# A nanobody against the HepT toxin

An arginine on one helix of the target lay against two loops of the starting nanobody and paired with a glutamate of its framework. Beside it stretched a largely nonpolar surface edged with charges. The target was HepT, a ribonuclease toxin of a type VII toxin-antitoxin system from Pseudomonadota. Every structure and binding effect described here came from a prediction model and is an educated guess, with no measurement behind it.

Target sequence: MSDDVILAKAQSLERCVRRAREELAASADFAVDLTRQDAAILNVQRACELAVDIAFRLVRLNDLGAPATNRDAIDLLAAARMIDASLALSLKRMIGFRNVAVHQYIDLDITVVESVIRLGLDDLLAFSSVALRLSPNAG

Starting nanobody: QVQLVESGGGLVRTGGSLRLSCAASGSVDNRIYMKWYRQAPGLQREWIATILFWEDTKYASSVEGRFTGSRENEETVYLYLNNLEPEDTAVYYCEVFDVATAETYWGQGTQVTVSS

Modelled complex:
Amino acid sequence: MSDDVILAKAQSLERCVRRAREELAASADFAVDLTRQDAAILNVQRACELAVDIAFRLVRLNDLGAPATNRDAIDLLAAARMIDASLALSLKRMIGFRNVAVHQYIDLDITVVESVIRLGLDDLLAFSSVALRLSPNAG
Amino acid sequence: QVQLVESGGGLVRTGGSLRLSCAASGSVDNRIYMKWYRQAPGLQREWIATILFWEDTKYASSVEGRFTGSRENEETVYLYLNNLEPEDTAVYYCEVFDVATAETYWGQGTQVTVSS
Repeated sequence: MSDDVILAKAQSLERCVRRAREELAASADFAVDLTRQDAAILNVQRACELAVDIAFRLVRLNDLGAPATNRDAIDLLAAARMIDASLALSLKRMIGFRNVAVHQYIDLDITVVESVIRLGLDDLLAFSSVALRLSPNAG
Repeated sequence: QVQLVESGGGLVRTGGSLRLSCAASGSVDNRIYMKWYRQAPGLQREWIATILFWEDTKYASSVEGRFTGSRENEETVYLYLNNLEPEDTAVYYCEVFDVATAETYWGQGTQVTVSS
């Protein structure tokens, strides 16, 4: 069985992924639908933050060190072979995407945003599933 | 700092083929897409392909069906140029957006020359 905090965060992450995809699917022309873009991006941001929360908790529960950054937490999990290199890379890319989307006024290519919502979020779901299996409470 | 190195250009006859490559240095985890552009003498730089990590490559209509983009690995992308015409003569550049710096980087380019 999984850690209760990790389970709760994984369930919230799944809801955020679903919400982001619902906003994309509901839009007739997502590229010009600023309200749905904002709602989708907010849910992507929340999903990424939940994945980071899960990563930090796994680092702590497994005594893997003291990460200085969100990316350090992912690197510690990969170094411990709790996630494979491909998943670790995707998670770090998602953290980077979230930072740009929230903090930068530069033009993001909307086709990249749509790709993240359609496909990139699957890697967050994959991570939450791995995390549930890795929870030490399950013994 | 991301350094990009394009290669694979050269002189080819009409109807010929080339494979361009782009190798980018630095942290691969800061890249969420890469793009190919070209610039013919006296013309504006033209977008030709976007290589996405989660989806199939997107192409400009001018090259769709003739050019194919692919990934070798997280550091290297290719652009296969087929059925080349003299109008394809240009310097070909790759571009990466680095999410850590929020900046766009370009290589020095590789020359493709298509003769009649």

Numbering is sequential along each chain and follows no antibody scheme. Mutations always refer to the nanobody. Each candidate was made from the best design so far, called the reference, and compared with it.

## CDR1 and the neighbouring loops

Asp29Glu + Arg31Trp made binding more likely, by the model, and this candidate became the reference. In CDR1, Glu29 still touched the target's Lys92 but lacked the aspartate's salt bridges to target Arg71 and Lys92. Position 31 kept its backbone hydrogen bond to target Arg93, the central arginine. Removing a positive charge near this basic patch may have helped, although the two mutations were not separated.

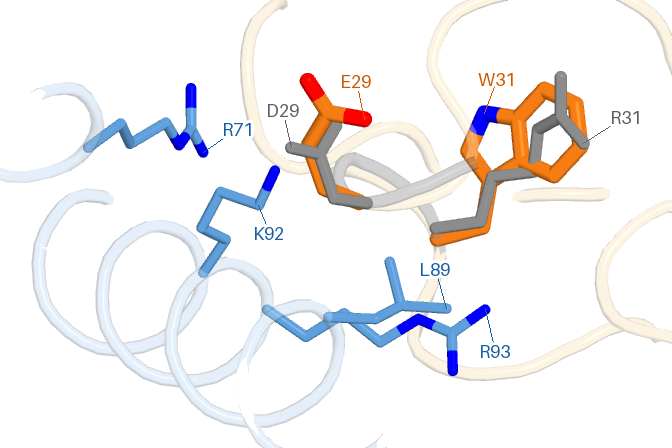
Asp29Glu + Arg31Trp near target Arg71, Lys92 and Arg93, with old side chains gray, new ones orange and target residues blue. Each close-up shows one of several predicted models, with close polar atoms joined by dashes; the text counts only contacts that most of the models share.

Tyr33His + Phe97Trp was less likely to bind, by the model, and was dropped. His33 in CDR1 met target Val112 as the tyrosine had. In CDR3, Trp97 kept the contact with target Val100 but lost Leu108, and the nanobody's Val99 slipped off Val100. The larger ring may have fitted this nonpolar patch poorly, but the histidine could also have been responsible.

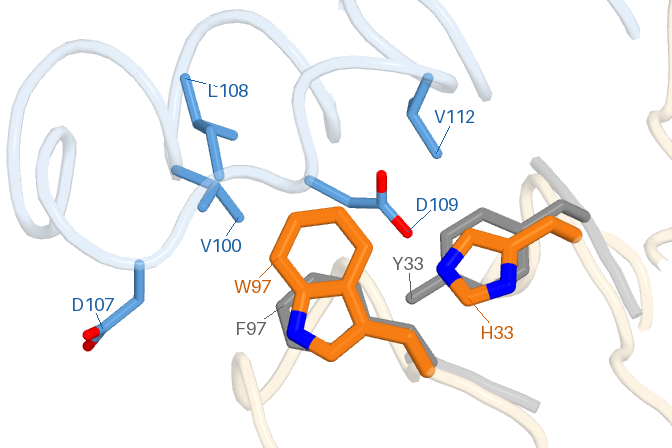
Phe97Trp + Tyr33His with target Val100, Leu108 and Val112.

Val28Tyr + Phe53Glu + Trp54Met left the nanobody far less likely to bind in the model, which could no longer place it reliably. In the reference, Val28 had touched target Leu89, while in CDR2 Phe53 lay against target Arg93 and Trp54 covered Val116, Leu119 and Gly120. All three contacts were altered at once, so no single cause could be assigned.

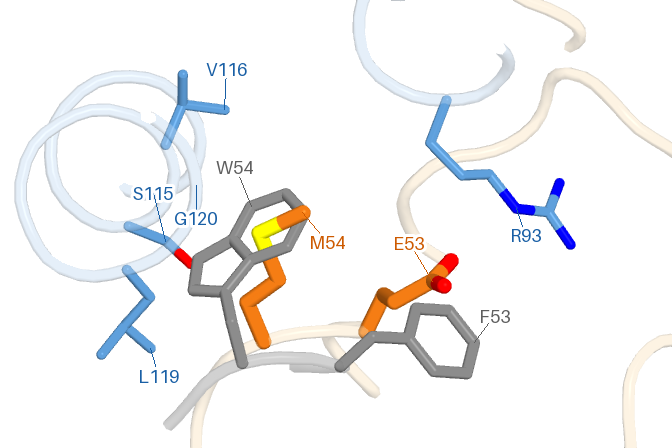
Trp54Met + Phe53Glu beside target Arg93, Val116, Leu119 and Gly120.

With Tyr33Leu + Val99Ala, predicted binding became far less likely, and no dependable complex emerged. Tyr33 had rested on target Val112, and Val99 on target Gly96 and Val100. Both replacements were smaller and may have left those surfaces poorly covered.

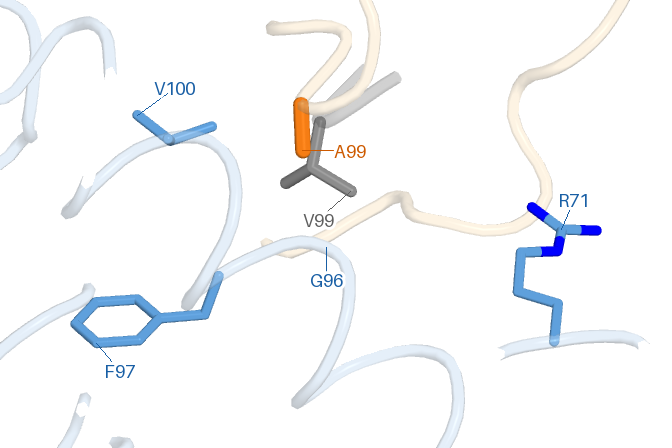
Val99Ala opposite target Gly96, Phe97 and Val100.

Trp31Asp alone was far less likely to bind, by the model, and its position on the target was uncertain. The tryptophan's hydrogen bond to target Arg93 came from the backbone, so contacts did not explain the loss. A short acidic side chain may have unsettled the loop, despite the positive charges nearby.

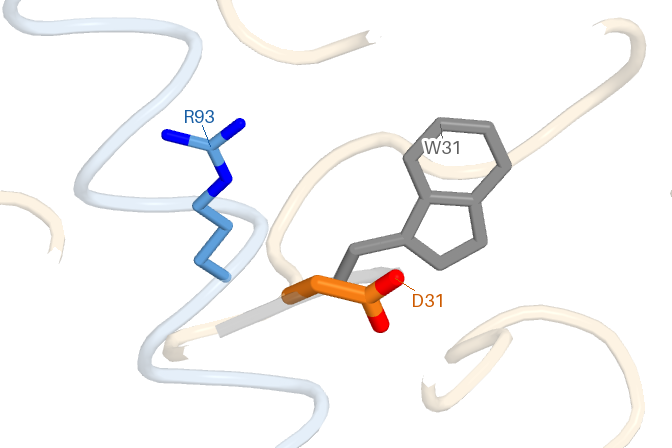
Trp31Asp, laid onto the earlier design's pose, beside target Arg93.

## The helix bearing Arg93 and the tryptophan patch

Phe53Tyr was about as likely to bind as the reference, by the model, and was not kept. The ring stayed against target Arg93 and added a hydrogen bond to it. The nanobody's Glu29 gained a backbone bond to the same arginine but left target Lys92. Exposed hydrogen bonds compete with water, which may be why these brought no net gain.

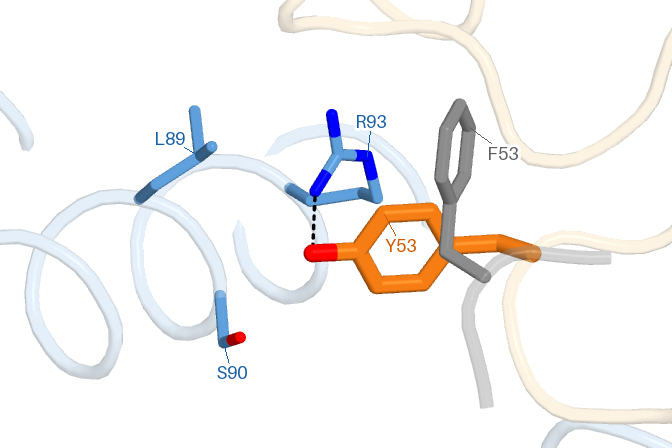
Phe53Tyr near target Leu89, Ser90 and Arg93.

Val99Leu made the nanobody far more likely to bind, by the model, and gave a new reference. This CDR3 residue retained its contacts with target Gly96 and Val100 and now reached the target's Phe97. Glycine leaves a hollow on a helix surface, and leucine plausibly suited it, though the added contact was not necessarily the cause of the gain.

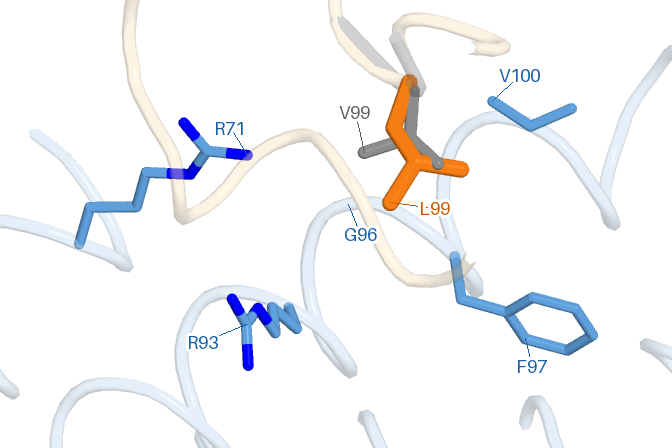
Val99Leu with target Gly96, Phe97 and Val100.

The model rated Phe53Gln + Trp54Tyr + Leu99Phe far less likely to bind. Gln53 touched and hydrogen-bonded to target Arg93, and Phe99 met the same residues as leucine. Tyr54, however, kept target Leu119 and Gly120 while losing Met94, Ser115 and Val116. The nanobody's Val28 and Ile32 also lost contacts, and its framework Arg71 came close to the like-charged target Arg93.

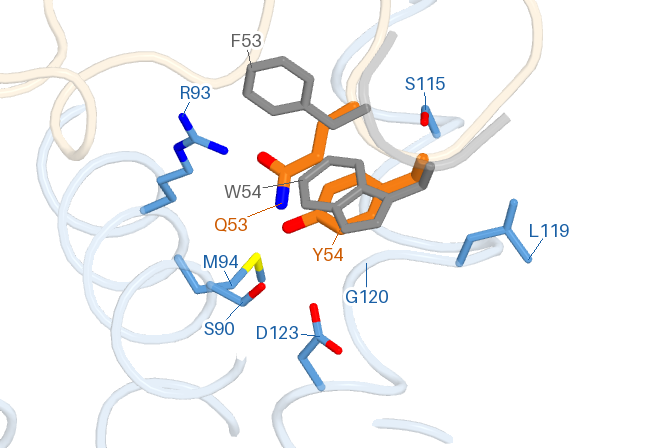
Trp54Tyr + Phe53Gln among target Arg93, Met94, Ser115, Leu119 and Gly120.

Trp54His by itself lowered the modelled likelihood of binding, so tryptophan stayed. Like tyrosine, histidine reached only target Leu119 and Gly120, and the same two arginines approached each other. This patch appeared to need the breadth of tryptophan's fused rings.

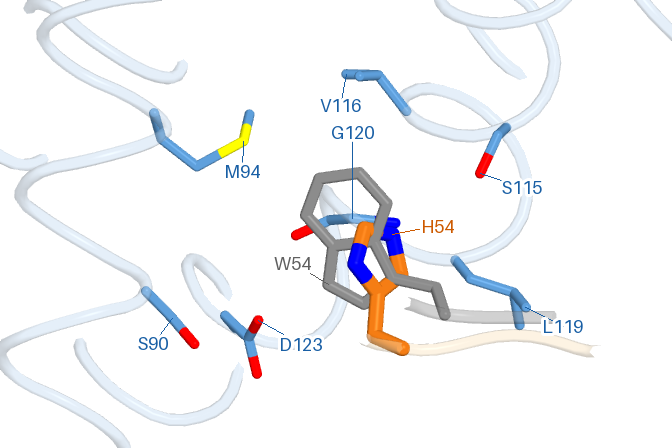
Trp54His facing target Met94, Val116, Leu119 and Gly120.

## The basic rim and the surface around Val112

Asn30Gln + Leu99Phe was less likely to bind, by the model. The longer Gln30 gave up asparagine's hydrogen bond to target Arg71 and lay against Lys92 and Arg93, while the nanobody's Val28 and Glu29 lost contacts. Phe99 extended to target Leu108, and Trp54 gained a hydrogen bond to target Asp123. These additions apparently did not offset a disturbed CDR1, though either mutation could have caused the decline.

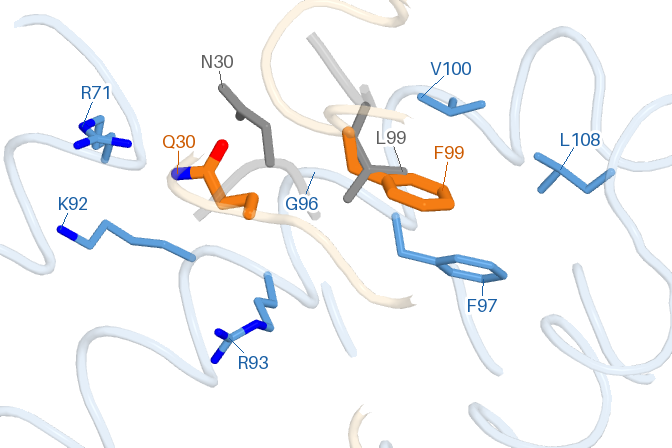
Leu99Phe + Asn30Gln with target Arg71, Lys92, Arg93, Val100 and Leu108.

For Glu29Gln + Ile32Phe, the model again found binding less likely. In the current reference, Glu29 formed salt bridges with target Arg71 and Lys92; neutral glutamine could not, and touched Leu89 instead. Phe32 exchanged target Arg93 for Val116, and the nanobody's Leu99 drew away from target Phe97 and Val100. Lost charge pairing and crowding were both plausible causes.

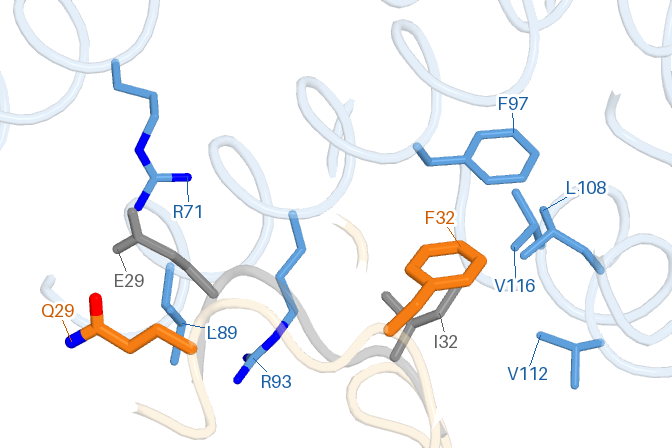
Ile32Phe + Glu29Gln near target Arg71, Leu89, Phe97, Val112 and Val116.

Ile32Asn + Leu52Phe + Phe53Leu was far less likely to bind, by the model, and yielded no trustworthy arrangement. Ile32 had sat against target Arg93, Phe97 and Val112, with Leu52 on target Val112 and Ser115 and Phe53 on Arg93. Placing a polar amide in the largely nonpolar space at 32 was one possible explanation.

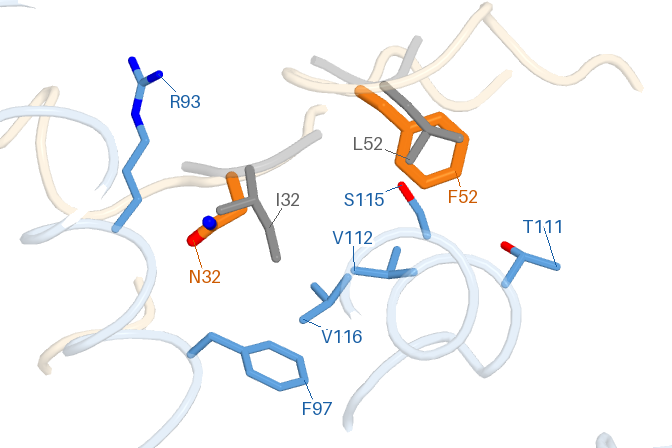
Leu52Phe + Ile32Asn beside target Arg93, Phe97, Val112 and Ser115.

Trp31Tyr + Leu52Phe raised the predicted likelihood of binding and became the reference. Tyr31 preserved the backbone bond to target Arg93, and Phe52 covered target Val112 and Ser115 as leucine had. The differences lay nearby: the nanobody's Asp56 took over from Glu55 in bonding to target Ser115 and Arg118, Glu29 gained a backbone bond to target Arg71, and Ile32 left Val112. CDR2 may have settled more favorably, but neither mutation could be credited alone.

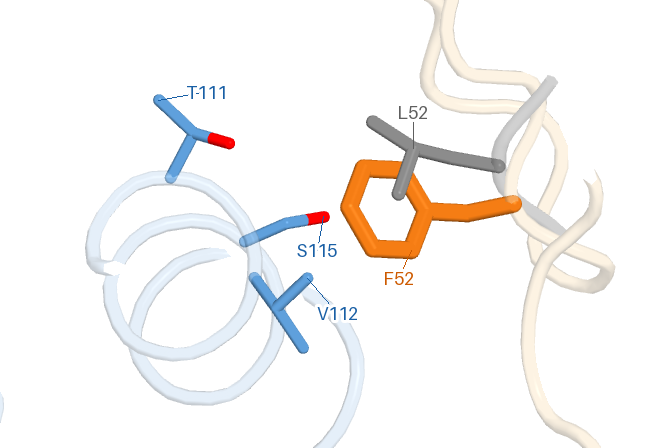
Leu52Phe against target Thr111, Val112 and Ser115.

## The Arg118 edge and the nonpolar centre

Phe53Thr + Asp56Glu + Lys58Leu was more likely to bind, by the model, and replaced the reference. Thr53 still touched target Arg93. Glu56 retained the hydrogen bond to target Ser115, the salt bridge to Arg118 and the contact with Leu119, while Glu29 lost its backbone bond to target Arg71. Lys58 had held a positive charge near target Arg118, whereas leucine only grazed it and Thr111. Relief of that repulsion was a reasonable explanation, though it was not tested separately.

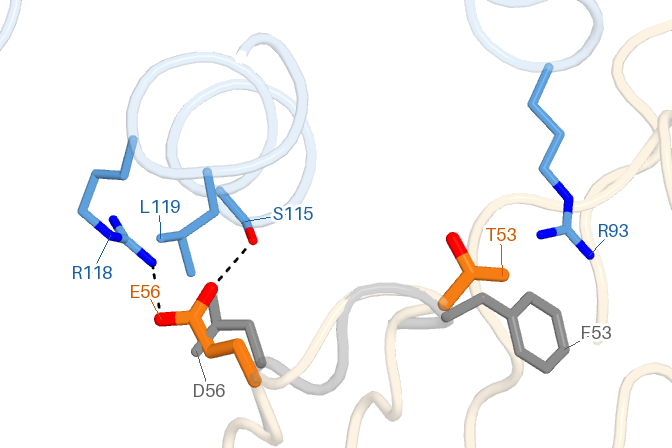
Asp56Glu + Phe53Thr with target Arg93, Ser115, Arg118 and Leu119.

Tyr33Leu + Glu56Ala made modelled binding far less likely. Leu33 still met target Val112, but Ala56 lost the bonds to target Ser115 and Arg118 and merely brushed Leu119. The nanobody's Asn30 and Trp54 also lost hydrogen bonds, and new contacts elsewhere did not compensate. The missing acid probably mattered, although Tyr33Leu had appeared in an earlier steep decline too.

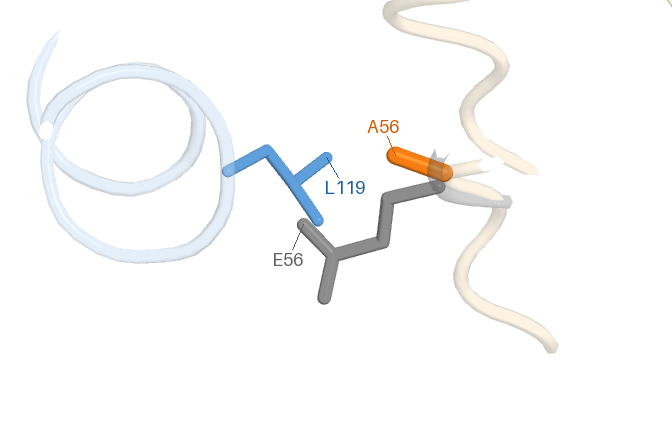
Glu56Ala beside target Leu119, with the old binder laid onto the new pose.

Val28Ile + Tyr33His + Phe52Tyr was far less likely to bind, and the model found no convincing placement for it. Val28 had contacted target Leu89 and, through its backbone, Arg93. Tyr33 and Phe52 had shared target Val112, a nonpolar side chain that more polar rings may have suited less well.

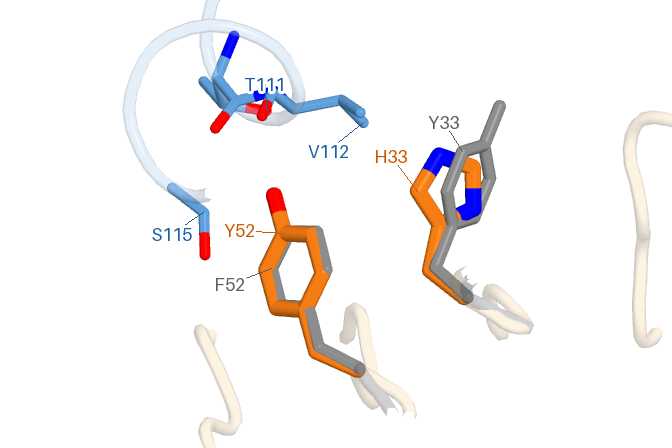
Phe52Tyr + Tyr33His, laid onto the earlier design's pose, near target Thr111, Val112 and Ser115.

Leu99Thr left the predicted likelihood of binding about the same, and leucine was retained. Threonine touched target Gly96 and Val100 but no longer Arg93 or Phe97. Those extra contacts thus seemed dispensable in this reference, and reach alone could not explain leucine's earlier advantage over valine.

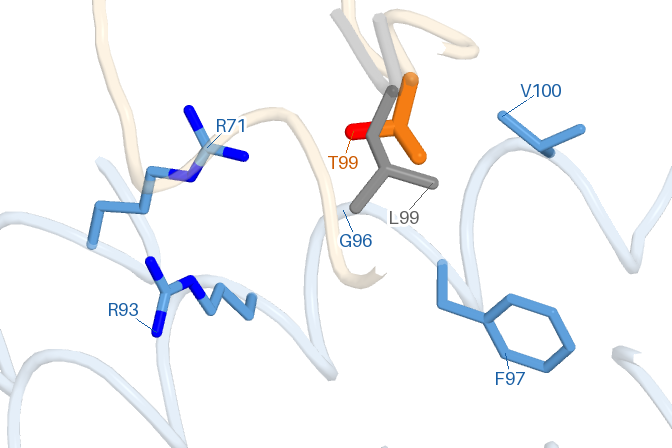
Leu99Thr opposite target Arg93, Gly96, Phe97 and Val100.

## The whole interface

The best design was the candidate produced by Phe53Thr + Asp56Glu + Lys58Leu. It also carried Asp29Glu + Arg31Tyr + Leu52Phe + Val99Leu relative to the start. By the model, it was far more likely to bind than the starting nanobody, and its interface was predicted with confidence.

Final nanobody: QVQLVESGGGLVRTGGSLRLSCAASGSVENYIYMKWYRQAPGLQREWIATIFTWEETLYASSVEGRFTGSRENEETVYLYLNNLEPEDTAVYYCEVFDLATAETYWGQGTQVTVSS

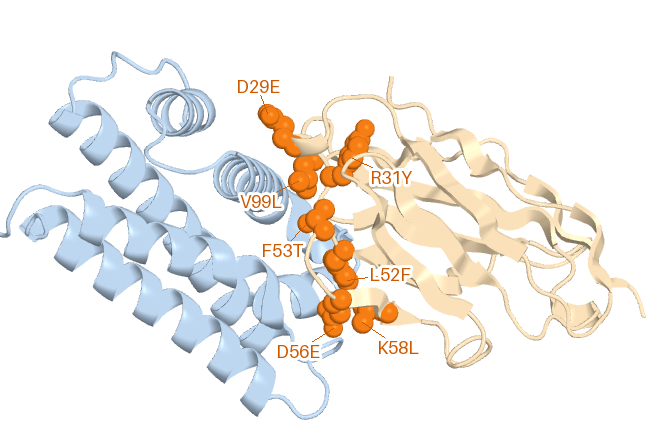
The final complex, with the target pale blue, the nanobody pale orange and side chains that differ from the start as orange spheres.

The predictions favored a nonpolar centre. Nanobody Trp54 covered target Val116, Leu119 and Gly120, and Leu99 lay over target Gly96 and Val100, where threonine also served. Ile32 met the target's Phe97, Tyr33 and Phe52 its Val112, and the nanobody's Phe97 its Val100 and Leu108. Target Arg93 took backbone bonds from nanobody positions 28 and 31, with an aromatic residue favored at 31, and accepted phenylalanine, tyrosine or threonine at 53.

At the rim, the favored designs offered complementary partners: Glu29 and Asn30 for target Arg71, Glu74 for Arg93, Glu56 for Arg118 and Lys35 for Asp109, with a neutral residue at 58. The clearest changes to avoid were aspartate at 31 and a smaller ring at 54. Replacing Ile32 or Tyr33, removing the acid at 29 or 56, and placing phenylalanine at 99 also accompanied poorer predictions, but only in combination with other mutations.